The binder covered a patch of an Anaeroplasma G/U mismatch-specific uracil-DNA glycosylase where a loop rich in serine and alanine lay between lysine side chains. It was a three-helix minibinder of 73 residues.

Target sequence: MKKQRTKNSIQHPFSPIIYPNSKILILGSFPSVISRENDFYYGNSKNRFWKVLGLIFDKDFISLSNEEKVNALKELHIALYDVVYSCTIDNSSDSSIEDVVYADIPSLIENTEINHIYCNGKKAYALLLKAYPMYKDRTVLLPSTSPANAAWNIDRLFEKWKELKLH

Starting binder: NNKRVKKAAKKLMKLLKKFFKMEKSGNSSKEEINKILDQVEDAEIEFEEEVSGDPKLYNIVLDGLLGFQDKVD

Predicted complex (target, then binder):
Amino acid sequence: MKKQRTKNSIQHPFSPIIYPNSKILILGSFPSVISRENDFYYGNSKNRFWKVLGLIFDKDFISLSNEEKVNALKELHIALYDVVYSCTIDNSSDSSIEDVVYADIPSLIENTEINHIYCNGKKAYALLLKAYPMYKDRTVLLPSTSPANAAWNIDRLFEKWKELKLH
Amino acid sequence: NNKRVKKAAKKLMKLLKKFFKMEKSGNSSKEEINKILDQVEDAEIEFEEEVSGDPKLYNIVLDGLLGFQDKVD
Repeated sequence: MKKQRTKNSIQHPFSPIIYPNSKILILGSFPSVISRENDFYYGNSKNRFWKVLGLIFDKDFISLSNEEKVNALKELHIALYDVVYSCTIDNSSDSSIEDVVYADIPSLIENTEINHIYCNGKKAYALLLKAYPMYKDRTVLLPSTSPANAAWNIDRLFEKWKELKLH
Repeated sequence: NNKRVKKAAKKLMKLLKKFFKMEKSGNSSKEEINKILDQVEDAEIEFEEEVSGDPKLYNIVLDGLLGFQDKVD
């Protein structure tokens, strides 16, 4: 109890994009620092999330405002959120994510039509199934759209991510 | 610190170089390709964890990584 180290608790800054008519849910782990600075999901222009979604659904998401993106997801029956609700970053010399509080995914999707969950990357997939192993049979792992996941070019991403269009 | 970030970025770059060599040669099995793709994503996760909370450093390193990708595309 006498530890003087400063730990910064970070809470998920965005509202879930989840509606009663949502049919699929896309989950990341936690918004990147760039996304948090830009105040929206996948707000780093180098992230391929909005581009790959645009290829799948033949829509130019990149030109849309944040509110227009929300409306487009709603019309496509796509829910969007992250697995981690809050975590702690130790600012001493260690940048690891600690003290994870999971989002209450079961309550968020309780009154929806969501039948499949798609995890954007291995970290989201591992965290989701650690917190909610009952979702294993309805969860699909997709390659991370993060720009640092550079072996996955847009064509490779599209070939895996097009599964979203299975209704 | 910067040393841990640079180490993580070097690890990621090394794996990317290995992947692009394997792809260019055409001699690797699908299993070998999938294994290296998985290792790249693990290294990407480690990199993002190391730069957590420092957007300027993240962008500097990321731009270096993307510059390398452009050379091999």

Every structure and outcome here came from computational prediction, with nothing measured at the bench. Each variant was built on and compared with the reference, the best design up to that point.

## Variant 1

L12Y, F20W and L62Q brought a large predicted loss in binding. Tyr12 hydrogen-bonded to the backbone of target Ala148 and Ala150, and Trp20 packed against Ala150. However, Gln62 lost leucine's contact with target Lys46, binder Leu37 and Val40 left target Ala151, and binder Glu41 lost its backbone bond to target Lys122. The added bulk may have unseated helix 2.

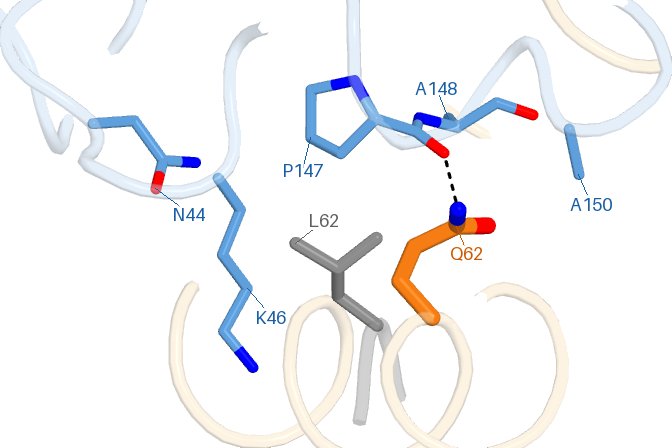
L62Q near target Lys46, Pro147 and Ala148, with the old side chain gray, the new one orange and target residues blue. Dashes in these pictures mark polar contacts in a single prediction; a bond that most other predictions lack is treated as absent in the text.

## Variant 2

The S52A, P55A and Q69E variant was expected to bind on par with the reference. Position 52 stayed marginal, Ala55 kept target Val33 but lost Glu37, and Glu69 gave up glutamine's backbone hydrogen bond to target Ala150. These contacts seemed dispensable, and the reference stayed.

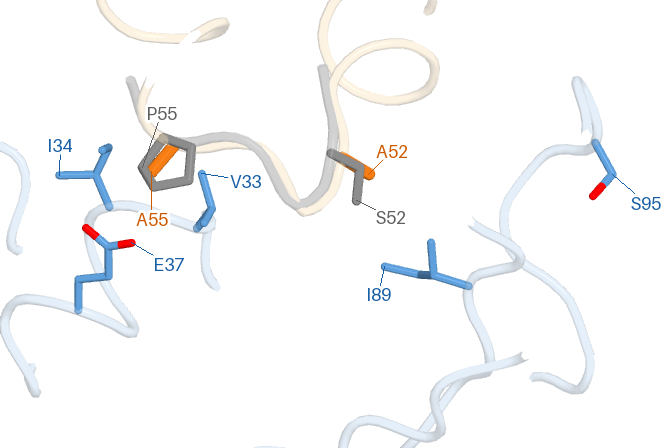
P55A and S52A near target Val33, Glu37 and Ile89.

## Variant 3

With D38E and Y58V, the model gave a much looser binder. Glu38 preserved the salt bridge to target Lys122, and Val58 in helix 3 still touched target Ile34. The contacts did not explain the drop, although valine fills far less space than tyrosine.

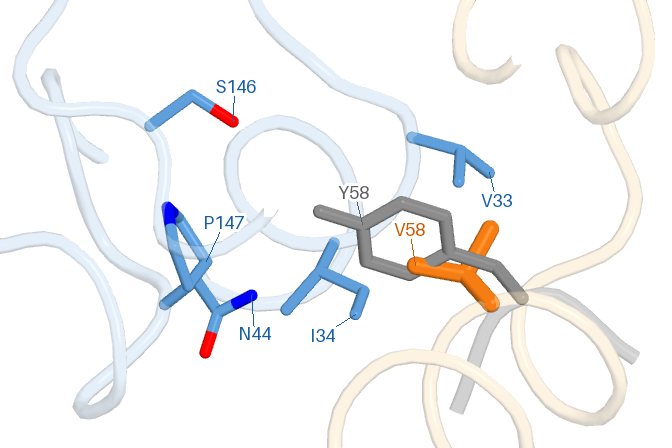
Y58V beside target Val33 and Ile34.

## Variant 4

R4Y, E23Q and E44Q made no real difference to predicted binding. Tyr4 lost a faint contact with target Ser93, Gln23 lost the salt bridge to target Arg156, and Gln44 kept its packing but no longer hydrogen-bonded to target Ser146. Neither glutamate appeared essential. The reference was unchanged.

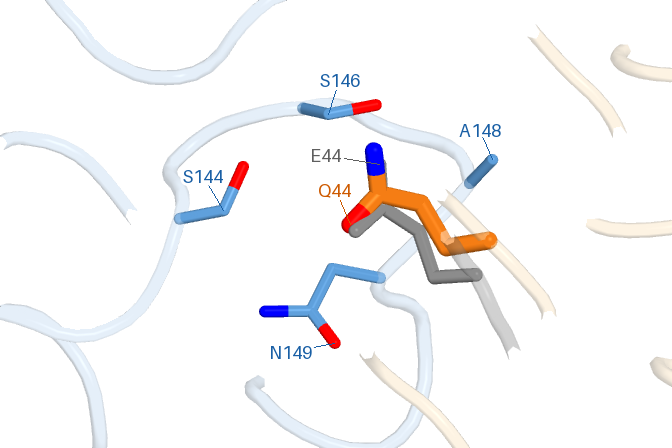
E44Q beside target Ser146, Ala148 and Asn149.

## Variant 5

The E49H, E50D and S52A variant was predicted to bind more weakly. At the end of helix 2, His49 exchanged a salt bridge with target Lys123 for backbone hydrogen bonds to target Ser95 and Ser96, plausibly a poor trade. Asp50 and Ala52 only grazed the target.

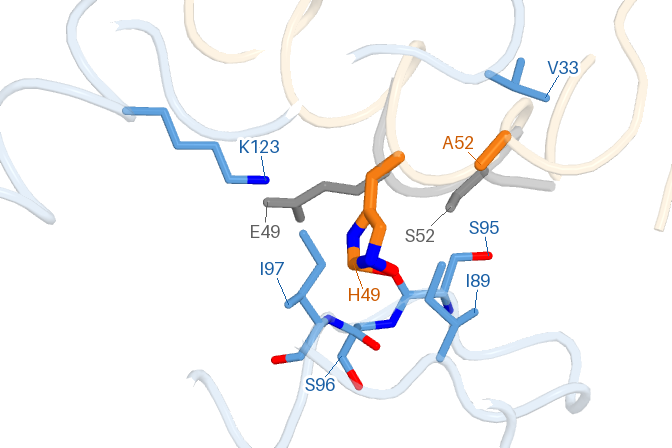
E49H and S52A near target Ser95, Ser96 and Lys123.

## Variant 6

L12F, L16Y and E41A gave a far looser binder in the prediction, with no reliable placement. Binder Leu16 had rested on target Ala150 and Ala151, while Glu41 had bonded to the backbone of target Lys122. Aromatic rings in helix 1 may have crowded the loop, and alanine could not supply that bond.

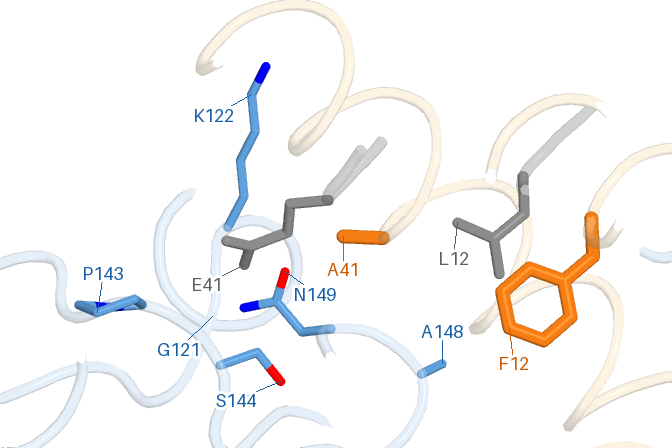
E41A and L12F near target Lys122, Ala148 and Asn149.

## Variant 7

E41T, E44I and E48D caused a large computed loss, and the complex was again uncertain. These helix 2 glutamates had hydrogen-bonded to the target, Glu41 to Lys122 and the others to Ser146. Shorter or nonpolar replacements probably could not maintain that network.

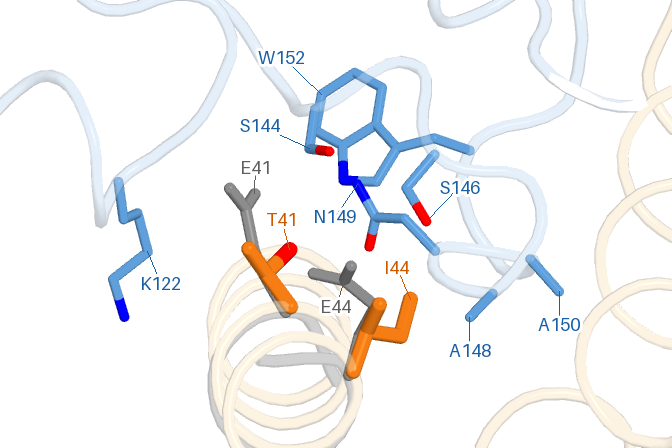
E41T and E44I laid onto the reference pose, near target Lys122, Ser146 and Asn149.

## Variant 8

The E41R and D42N variant was expected to bind much more weakly, and no dependable pose emerged. Both original acids had contacted target Lys122, Asp42 through a salt bridge. Reversing one charge and removing the other likely turned attraction into repulsion.

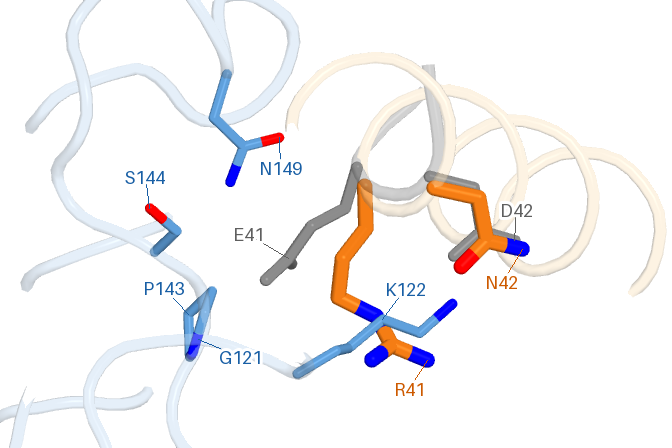
E41R and D42N laid onto the reference pose, near target Lys122 and Asn149.

## Variant 9

With E41L, E50M and L66Q, modelled binding was far looser and the pose unresolved. Binder Glu50 had lacked a steady contact, and Leu66 had leaned on target Lys46. Leucine could not reproduce the hydrogen bond of binder Glu41. Every variant replacing that glutamate had lost its pose, implicating it, although it was never changed alone.

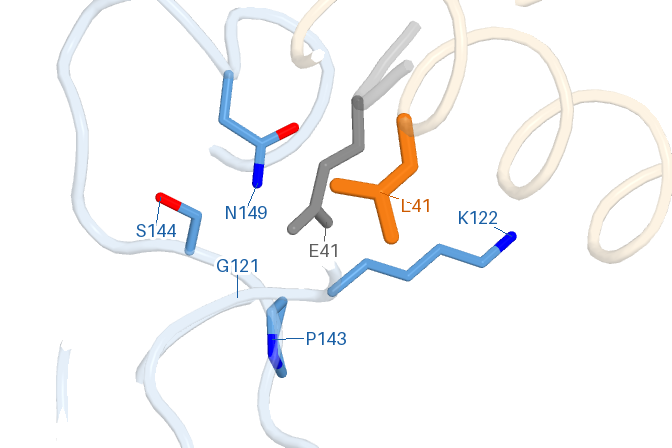
E41L near target Lys122, Ser144 and Asn149.

## Variant 10

E44A alone produced a predicted gain and became the reference. Alanine gave up the hydrogen bond to target Ser146 but still packed on Ala148 and Asn149. Binder Glu41 now reached target Ser144 and hydrogen-bonded to Asn149, while binder Phe19 met target Arg156. A small side chain apparently let helix 2 settle against the loop.

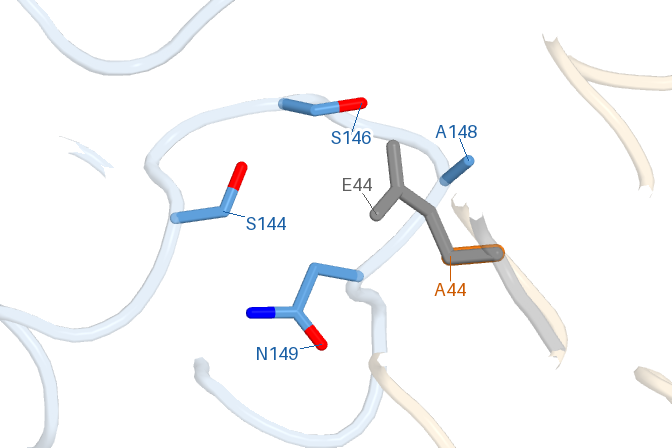
E44A facing target Ser146, Ala148 and Asn149.

## Variant 11

The N1S, P55A and Q69K variant was expected to bind more strongly and was carried forward. Ser1 lost a faint touch on target Ser93, and Ala55 matched proline's contacts with target Val33 and Glu37. Lys69 kept the backbone bond to target Ala150 despite approaching the like charge of target Arg48. The contacts offered no clear reason for the gain.

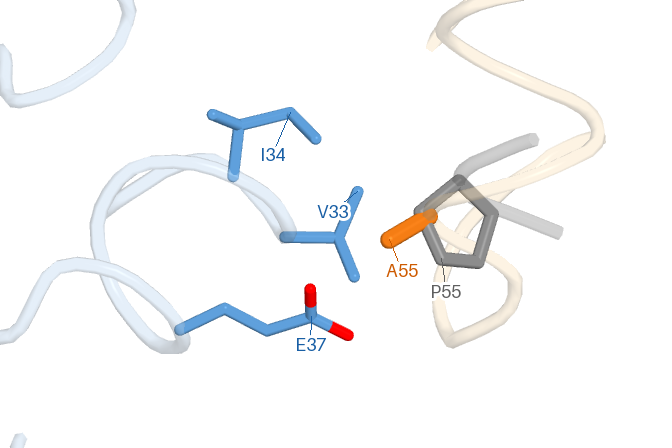
P55A beside target Val33, Ile34 and Glu37.

## Variant 12

V40I and V51A gave a tighter binder in the model, and both were kept. Ile40 packed on target Ala151 as valine had, perhaps filling the space better, while Ala51 newly brushed target Val33. Binder Arg4 gained a backbone hydrogen bond to target Ser93, and binder Leu62 left target Lys46.

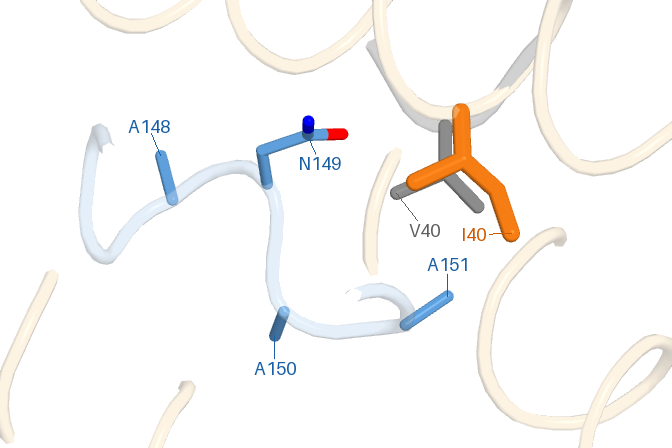
V40I near target Ala150 and Ala151.

## Variant 13

L12Q, E23Q and D63E brought a predicted gain, making a new reference. Where leucine had only packed on target Ala148, Gln12 hydrogen-bonded to the backbone of Ala148 and Ala150. Tyrosine had made those bonds too, so glutamine's slimmer shape may have mattered. Gln23 surrendered the salt bridge to target Arg156, while Glu63 retained the one to target Lys46.

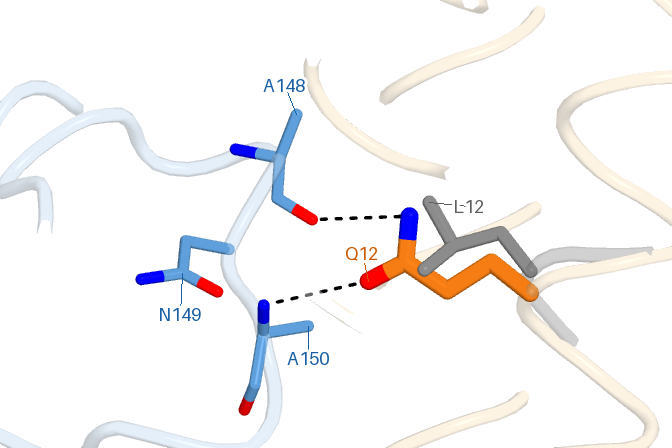
L12Q beside target Ala148, Asn149 and Ala150.

## Variant 14

The D38Q, S52Y and G53V variant was expected to bind more weakly. Tyr52 added packing on target Ile10, Ile89 and Ile97, and Val53 reached target Asn8. However, Gln38 reduced the salt bridge with target Lys122 to a hydrogen bond, and binder Glu41 left target Ser144. Extra packing at the edge seemingly could not compensate.

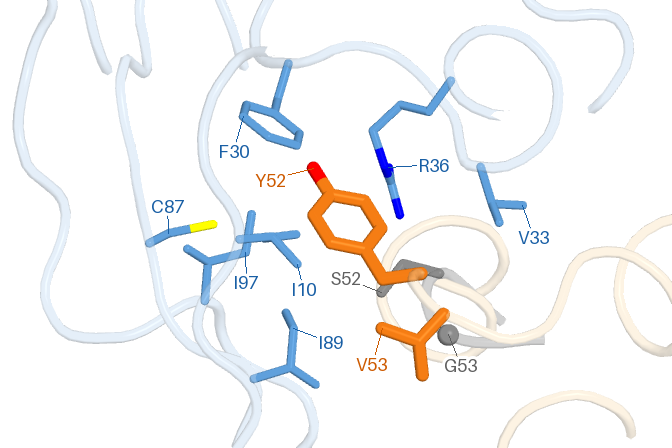
S52Y and G53V near target Ile10, Ile89 and Ile97.

## Variant 15

With Q12F and Q23N, the predicted binder was much looser. Phe12 lay against target Ala148 and Ala150 but could not hydrogen-bond to them, and binder Ala44 lost target Asn149. Position 23 remained marginal, so suspicion fell on the aromatic ring.

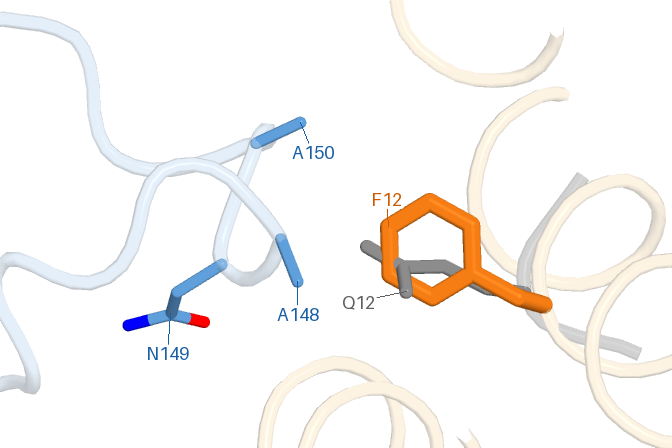
Q12F against target Ala148, Asn149 and Ala150.

## Variant 16

I40S, A44Y and K69R meant a loss in computed binding. Ser40 scarcely reached target Ala151, while Tyr44 hydrogen-bonded to target Ser144 and Arg69 to target Ala150. Binder Gln12 lost its bond to Ala150, and binder Glu41 lost packing on Ser144 and Asn149. Tyrosine may have displaced these useful contacts.

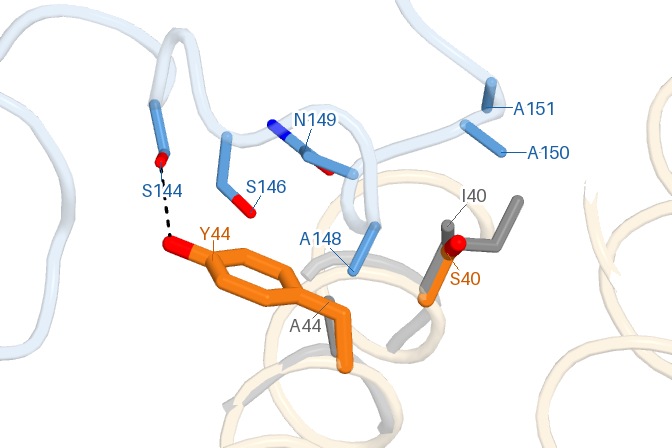
A44Y and I40S near target Ser144, Asn149 and Ala151.

## What the predictions favor

Variant 13 was the best design, with a confidently modelled interface and predicted binding far better than the start. It carried N1S, L12Q, E23Q, V40I, E44A, V51A, P55A, D63E and Q69K.

Final binder: SNKRVKKAAKKQMKLLKKFFKMQKSGNSSKEEINKILDQIEDAAIEFEEEASGDAKLYNIVLEGLLGFKDKVD

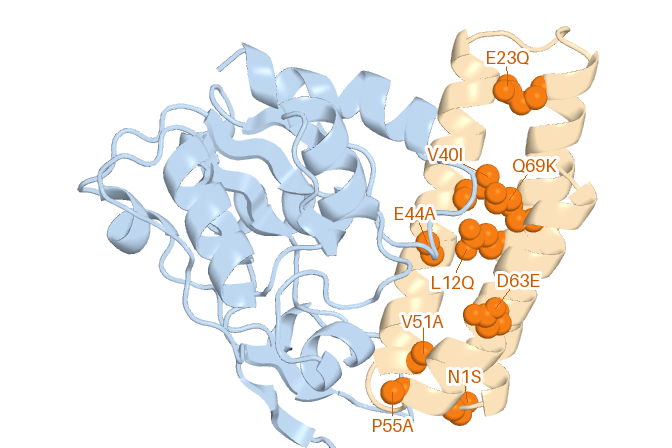
The final complex, with the target pale blue, the binder pale orange and side chains that differ from the start as orange spheres.

The predictions favored an acidic face on the binder's helix 2: Glu41 above all, with Asp38 and Asp42 at target Lys122, Glu49 at target Lys123, and Glu48 bonding to target Ser146. Against the target loop from Ala148 to Ala151, they favored a small binder Ala44, a slim hydrogen-bonding Gln12, and hydrophobic Leu16, Ile40 and Leu62. Binder Tyr58 covered target Val33 and Ile34.

Since most mutations came in groups, these preferences were largely inferences. The models argued against replacing binder Glu41, removing acids facing the target's lysines, shrinking Tyr58, or putting aromatic rings at binder positions 12 and 44, even when they added hydrogen bonds.